# Fitting a minibinder to a Legionella coiled-coil protein

A phenylalanine sits midway along one helix of this Legionella coiled-coil protein, in a hydrophobic strip bordered by glutamates. That strip is the site for a 73-residue minibinder.

Target sequence: MSQLRELEQCMSSLDSMVVKSRIDCSNMQQLKLFLAELGFLQKAYEAEDFIEDHIKNIRDQIPEVIAEFEEADPKELEAIFNEFLSCIEEIEKERSPSPRRPG

Starting binder: SRIKKFLIDMIDYVIYLAESLSEDKREKYREIIEEAEEIKEYVLSLENISYEEMREIMSSLFSLLDRIREILQ

Structure prediction before any mutation:
């Protein structure tokens, strides 16, 4: 049961970050606290981790996901997933200033 | 399952993108978020995800990304 308390503490830390990225509203603050206890801020916490390395995490899963479709064309699935990630990268670039040049 | 987790991660990222872009154009992104959540519930309802279902889901996600890009322009 201490896992639930640790989760609540993590959600409190993430709550301030979620509030900063959203509309500042006292009624919404109460809704966010309720959703946090139902796991919504846990999902936002996982999304923070996901945000920092999200494309890499998805890309790393591609080979294992393709392997589960033994009867599928693996090159077609690989192309579909890589195109999806490429679209995401384009969207991220359009909303961010020029990032550091990769090495 | 691994396939479900993979799809949920992609859908959650689409939701994150729409939410992170939303302040000025909240209503347009809200429709995209609602559709992404519907796709997510569909994925969660499936026991085994067939190749055809995977392609359908990806086509829907591409459509959402295209709409995000159009709004961003």
């Amino acid at each position: 049961m201490s896992q639930l308390r640790e989760l609540e503490q993590c959600m409190s830390s993430l709550d301030s970050m979620v509030v900063k990225s959203r509309i500042d509203c006292s009624n919404m603050q109460q809704l966010k606290l309720f959703l946090a206890e139902l796991g919504f801020l846990q999902k936002a916490y996982e999304a923070e981790d996901f945000i920092e390395d999200h494309i890499k995490n998805i890309r790393d899963q591609i080979p294992e996901v393709i392997a589960e479709f033994e009867e599928a064309d693996p090159k077609e699935l690989e192309a579909i997933f890589n195109e999806f990630l490429s679209c995401i990268e384009e969207i991220e670039k359009e909303r961010s200033p020029s990032p550091r040049r990769p090495g | 399952s691994r396939i479900k987790k993979f799809l949920i991660d992609m859908i959650d990222y689409v939701i994150y993108l729409a939410e992170s872009l939303s302040e000025d154009k909240r209503e347009k992104y809200r429709e995209i978020i609602e559709e992404a959540e519907e796709i997510k519930e569909y994925v969660l309802s499936l026991e085994n995800i067939s190749y055809e279902e995977m392609r359908e889901i990806m086509s829907s996600l591409f459509s959402l990304l295209d709409r995000i890009r159009e709004i961003l322009q």

The phenylalanine is the target's Phe84, and the binder faces it with helices 1 and 3. All structures and binding effects here are computed, not measured. Each variant carries substitutions in the binder and is compared with the template, the best design so far, which changes only where stated.

## Tyrosine in place of Asp12, arginine in place of Gln73

Problem: What do an aromatic ring on helix 1 and a basic final residue do?

Solution: The variant ranks about level. Position 12 has no steady contact before or after, and Arg73 loses a faint touch with the target's Glu94. The pose shifts, but neither new side chain finds a partner.

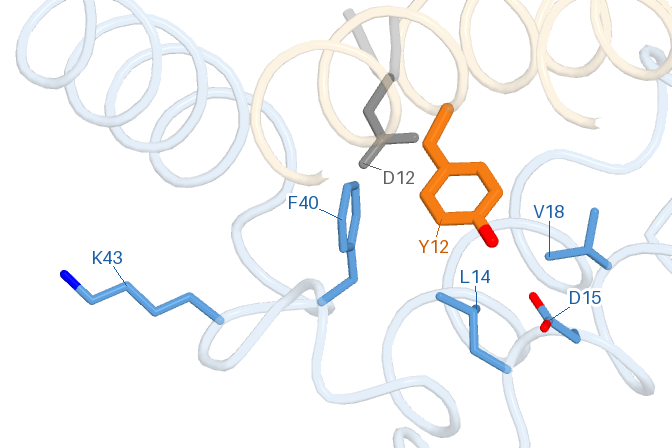
Tyrosine in place of Asp12 near the target's Asp15, Phe40 and Lys43, with the old side chain gray, the new one orange and target residues blue. Only one of the repeated predictions is pictured each time, with dashes for its possible hydrogen bonds; the description keeps to bonds found in a majority of the models.

## Glycine in place of Met58

Problem: What happens without this side chain on helix 3?

Solution: The predicted loss is large. Met58 lies against the target's Ile80, Phe81 and Phe84, and with glycine the model finds no reliable pose. Glycine probably both empties a hydrophobic patch and weakens the helix.

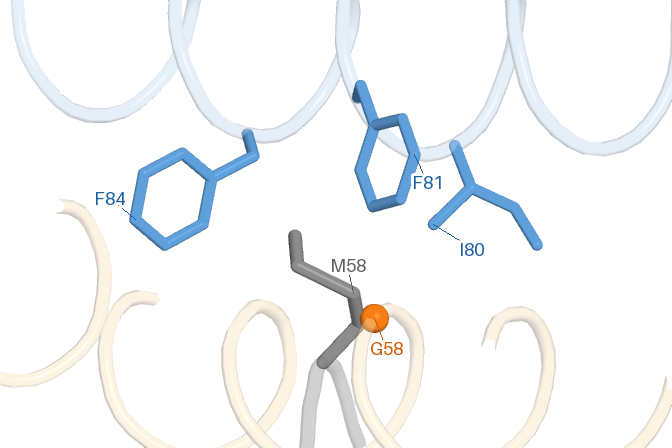
Glycine in place of Met58, with the target's Ile80, Phe81 and Phe84.

## Lysine in place of both Arg55 and Phe62

Problem: How does helix 3 fare with these lysines?

Solution: Expected affinity hardly moves. Lys55 keeps the salt bridge to the target's Glu76 and adds packing on Ile80. Lys62 gives up the ring's contacts with the target's Ile80 and Phe84, stays against Cys87 and pairs with Glu83, so charge pairing may offset the lost packing.

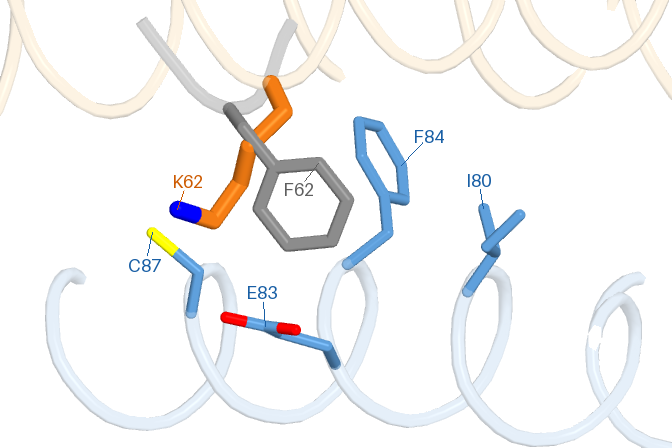
Lysine in place of Phe62, with the target's Ile80, Glu83, Phe84 and Cys87.

## Aspartate in place of Glu19

Problem: Does a shorter acid on helix 1 matter?

Solution: The ranking is essentially unchanged. Glu19 has no stable partner, and Asp19 only grazes the target's Met1 and Arg5.

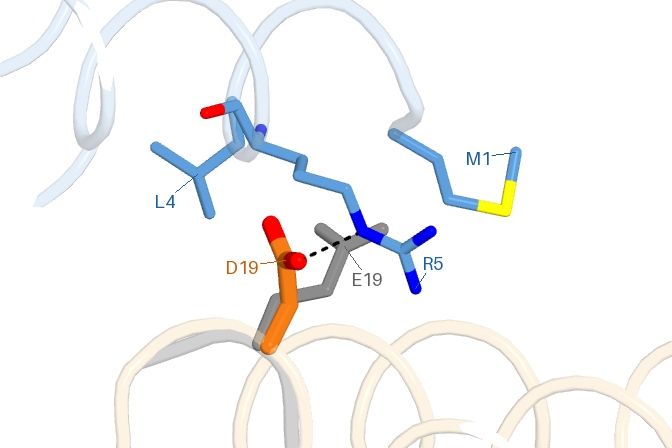
Aspartate in place of Glu19 near the target's Met1, Leu4 and Arg5, with the old binder overlaid on the new pose.

## Methionine in place of Leu61

Problem: What does a more flexible side chain do here on helix 3?

Solution: The model sees little difference. Both residues rest on the target's Phe84, which seems content with either hydrophobic neighbor.

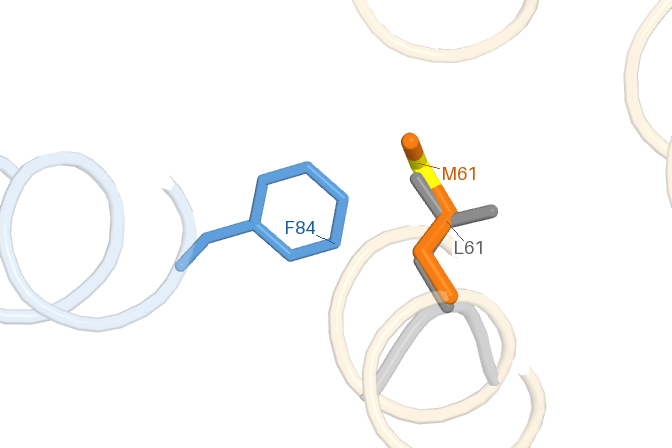
Methionine in place of Leu61, with the target's Phe84.

## Methionine in place of Tyr13

Problem: How does an unbranched chain compare with a ring midway along helix 1?

Solution: The variant ranks higher and becomes the template. Tyrosine packs against the target's His54 and Ile88 and hydrogen-bonds to Glu92. Methionine loses that bond but keeps the packing and adds the target's Ile51, Ile55 and Ile58. An aliphatic chain apparently suits this isoleucine-rich pocket better than a polar-tipped ring.

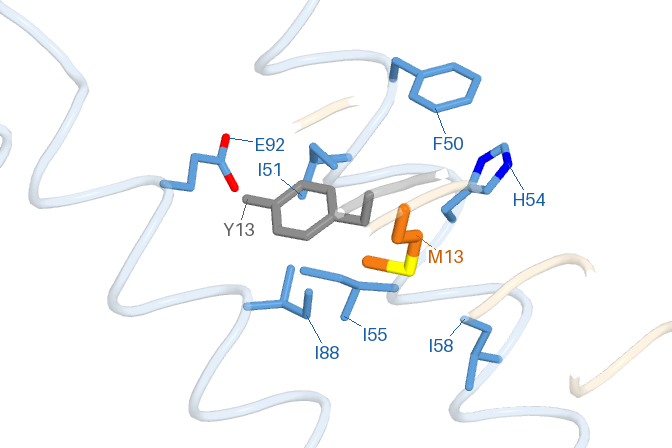
Methionine in place of Tyr13, with the target's Ile51, His54, Ile55, Ile58, Ile88 and Glu92.

## Asparagine in place of Arg2

Problem: What follows from removing a charge at the start of helix 1?

Solution: Predicted affinity holds steady. Arginine forms salt bridges with the target's Glu64 and Glu68 and touches Val65, whereas asparagine only hydrogen-bonds to Glu68. The bridges may be worth little because water competes for such charges.

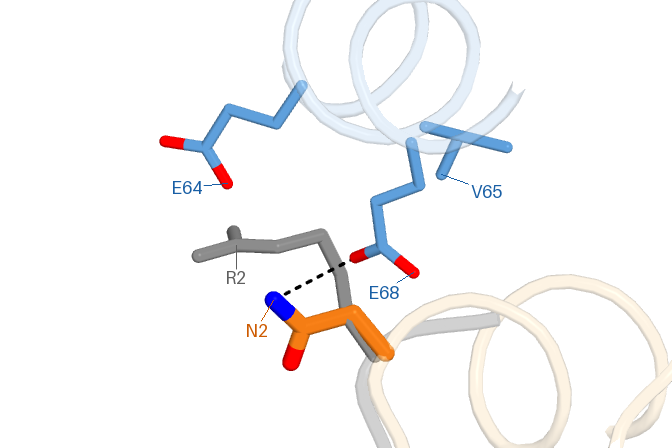
Asparagine in place of Arg2, with the target's Glu64, Val65 and Glu68.

## Leucine in place of Val14, phenylalanine in place of Tyr51

Problem: What comes of a larger residue on helix 1 and no hydroxyl at position 51 on helix 3?

Solution: Neither a gain nor a loss is predicted. Leu14 meets the target's Phe84 as valine does. Phe51 cannot hydrogen-bond to the target's Glu76 but packs against it, keeps Leu77 and trades Ala72 for Phe69, suggesting the hydroxyl is dispensable.

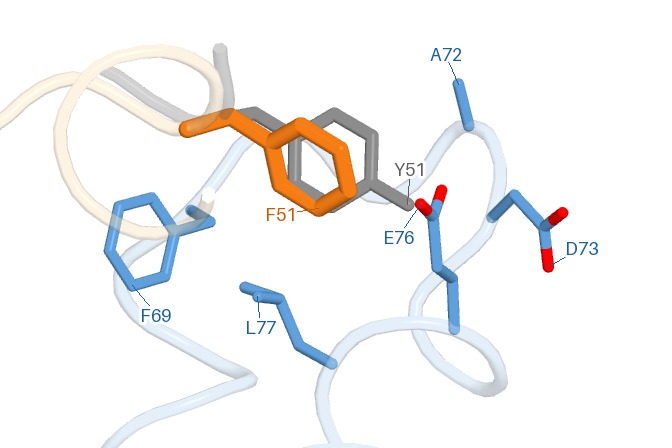
Phenylalanine in place of Tyr51, with the target's Phe69, Ala72, Glu76 and Leu77.

## Leucine in place of both Ile3 and Met13

Problem: How do these leucines on helix 1 compare?

Solution: Together they are expected to enhance affinity, and this variant is the new template. Leu3 keeps the target's Phe69 but leaves Glu68. Leu13 keeps the target's Ile51, His54 and Ile58 but leaves Ile55 and Ile88. These sparser contacts do not explain the gain. Leucine's preference for helices may contribute, but neither substitution is tested alone.

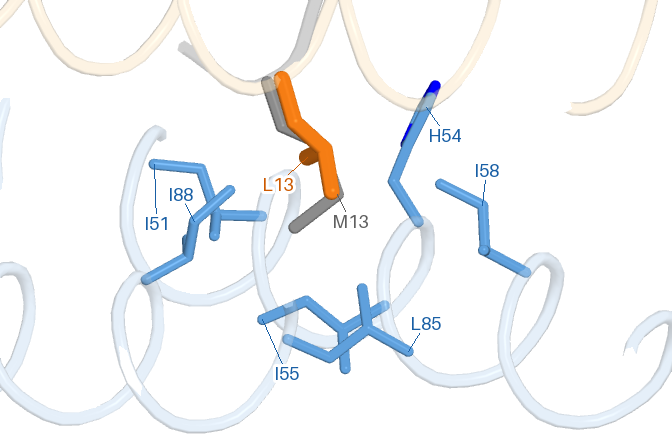
Leucine in place of Met13, with the target's Ile51, His54, Ile55, Ile58 and Ile88.

## Isoleucine in place of Leu3, lysine in place of Arg69

Problem: What if position 3 reverts while helix 3 swaps one base for another?

Solution: The variant ranks alongside the template. Ile3 regains the target's Glu68, and Lys69 preserves the salt bridge to the target's Glu90 and the packing on Ile91. This hints, without proof, that Leu13 matters more than Leu3 in the previous gain.

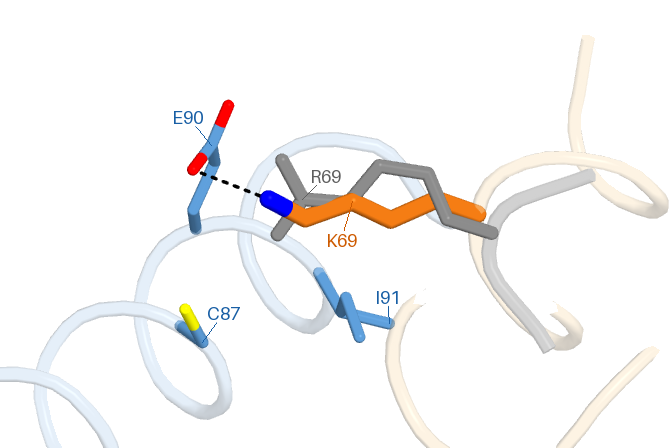
Lysine in place of Arg69, with the target's Cys87, Glu90 and Ile91.

## Glutamine in place of Glu23, isoleucine in place of Leu72

Problem: Do a neutral loop residue and altered branching near the end of helix 3 count?

Solution: Binding is about as likely as before, by the model. Position 23 leans on the target's Phe40 with or without its charge. Leu72 only brushes the target's Ile91, Glu94 and Arg95, and Ile72 just Ile91, so little seems at stake.

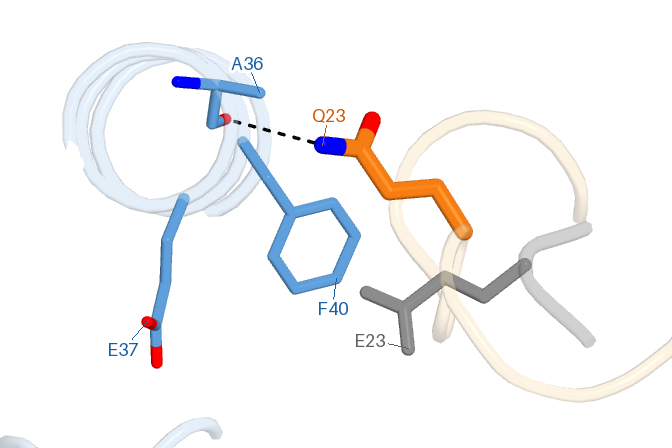
Glutamine in place of Glu23, with the target's Ala36, Glu37 and Phe40.

## Isoleucine in place of Phe6, valine in place of Leu13

Problem: How does helix 1 fare with smaller, beta-branched residues?

Solution: The ranking stays much the same. Ile6 keeps the ring's partners, the target's Ile58, Gln61, Ile62, Val65 and Phe81, so aromaticity looks unnecessary. Val13 holds the target's His54 and exchanges Ile51 and Ile58 for Ile88, suggesting that the pocket accepts aliphatic chains of several sizes.

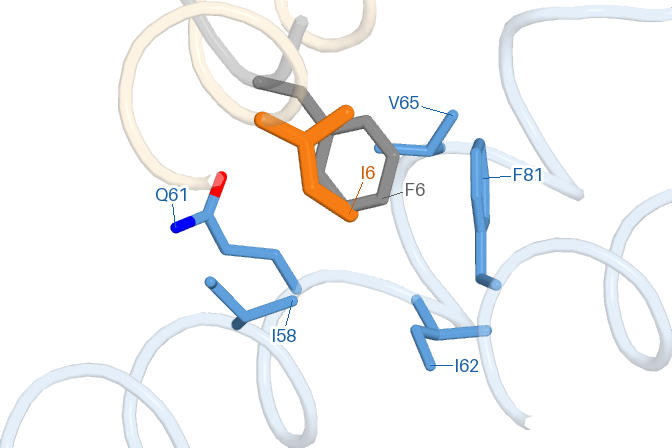
Isoleucine in place of Phe6, with the target's Ile58, Gln61, Ile62, Val65 and Phe81.

## Phenylalanine in place of Leu65

Problem: What does extra bulk do here on helix 3?

Solution: No clear change in affinity is predicted. The ring retains leucine's contacts with the target's Phe84, Ile88 and Ile91 and adds Cys87. Leucine perhaps covers this patch well enough already.

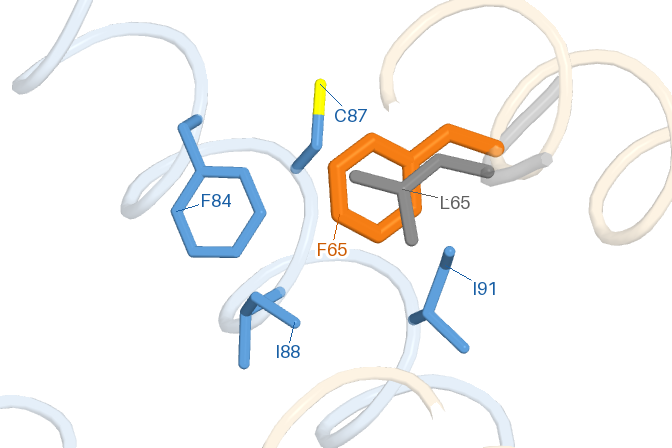
Phenylalanine in place of Leu65, with the target's Phe84, Cys87, Ile88 and Ile91.

## Asparagine in place of Arg2, leucine in place of Phe6, phenylalanine in place of Tyr16

Problem: How do these helix 1 substitutions act together?

Solution: They bring a predicted gain, and all enter the template. Asn2 again replaces salt bridges with a hydrogen bond to the target's Glu68. Leu6 keeps the ring's partners except the target's Ile62, and Phe16 stays on the target's Phe50.

The binder's Asp9 gains hydrogen bonds to the target's Asn57 and Gln61, so the helix may seat better. Asn2 alone makes no difference in the earlier template, and no single substitution can take the credit.

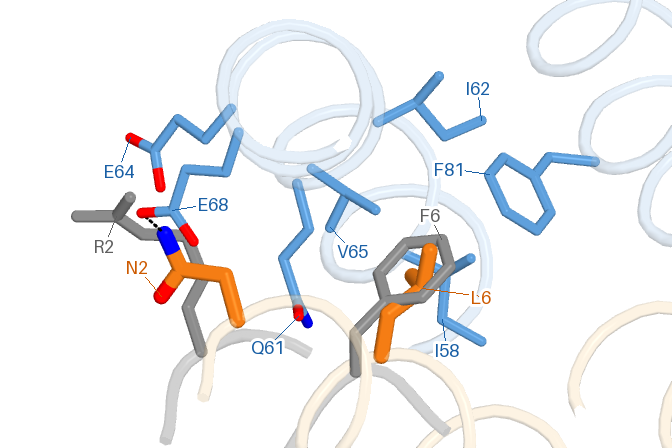
Leucine in place of Phe6 and asparagine in place of Arg2, with the target's Ile58, Gln61, Ile62, Glu64, Val65, Glu68 and Phe81.

## Lysine in place of Arg69

Problem: What does this helix 3 substitution do by itself?

Solution: It ranks on a par with the template. Arginine here bridges the target's Glu90 and Glu94, while lysine keeps Glu90 and the packing on Ile91. The bridge to Glu94 appears to add little.

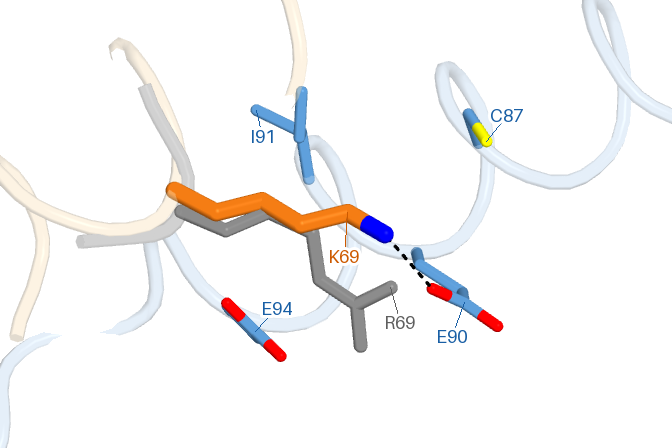
Lysine in place of Arg69, with the target's Glu90, Ile91 and Glu94.

## Leucine in place of Met10, serine in place of Phe16

Problem: What do a branched chain and a small polar one do on helix 1?

Solution: The pair is expected to reduce affinity. Leu10 keeps the target's Ile58, Phe81 and Phe84 and adds Leu85. Ser16 touches the target's Ile51 but leaves Phe50, and the binder's Asp9 loses its hydrogen bonds to Asn57 and Gln61. The missing aromatic contact is a plausible cause, though Leu10 could also disturb the fit.

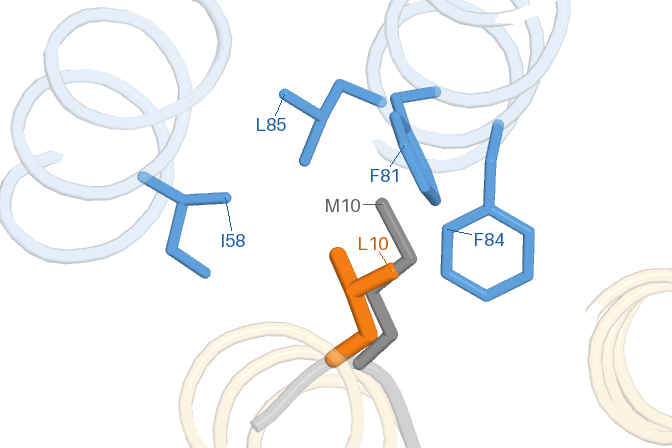
Leucine in place of Met10, with the target's Ile58, Phe81, Phe84 and Leu85.

## What this target wants

The best design carries Asn2, Leu3, Leu6, Leu13 and Phe16. It ranks far higher than the start, with a confidently predicted interface.

Final binder: SNLKKLLIDMIDLVIFLAESLSEDKREKYREIIEEAEEIKEYVLSLENISYEEMREIMSSLFSLLDRIREILQ

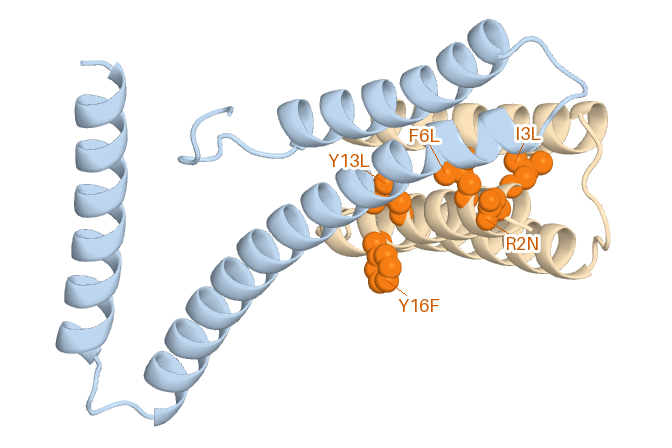
The final complex, with the target pale blue, the binder pale orange and side chains that differ from the start as orange spheres.

The predictions favor hydrophobic cover for the target's Phe81 and Phe84, supplied by binder positions 6, 10, 14, 54, 58, 61 and 65. Several accept other hydrophobic residues, but Met58 is best kept. They also favor an aliphatic residue at binder position 13, facing the target's isoleucines, and more tentatively leucine at 6 and a ring at 16 against the target's Phe50.

Around this core, the modelled interface pairs the binder's Asp9 with the target's Asn57 and Gln61, and basic residues at 55 and 69 with the target's Glu76 and Glu90. Binder positions 2 and 62 tolerate quite different chemistry. The predictions argue against glycine at 58, a return to tyrosine at 13, and serine at 16 combined with leucine at 10.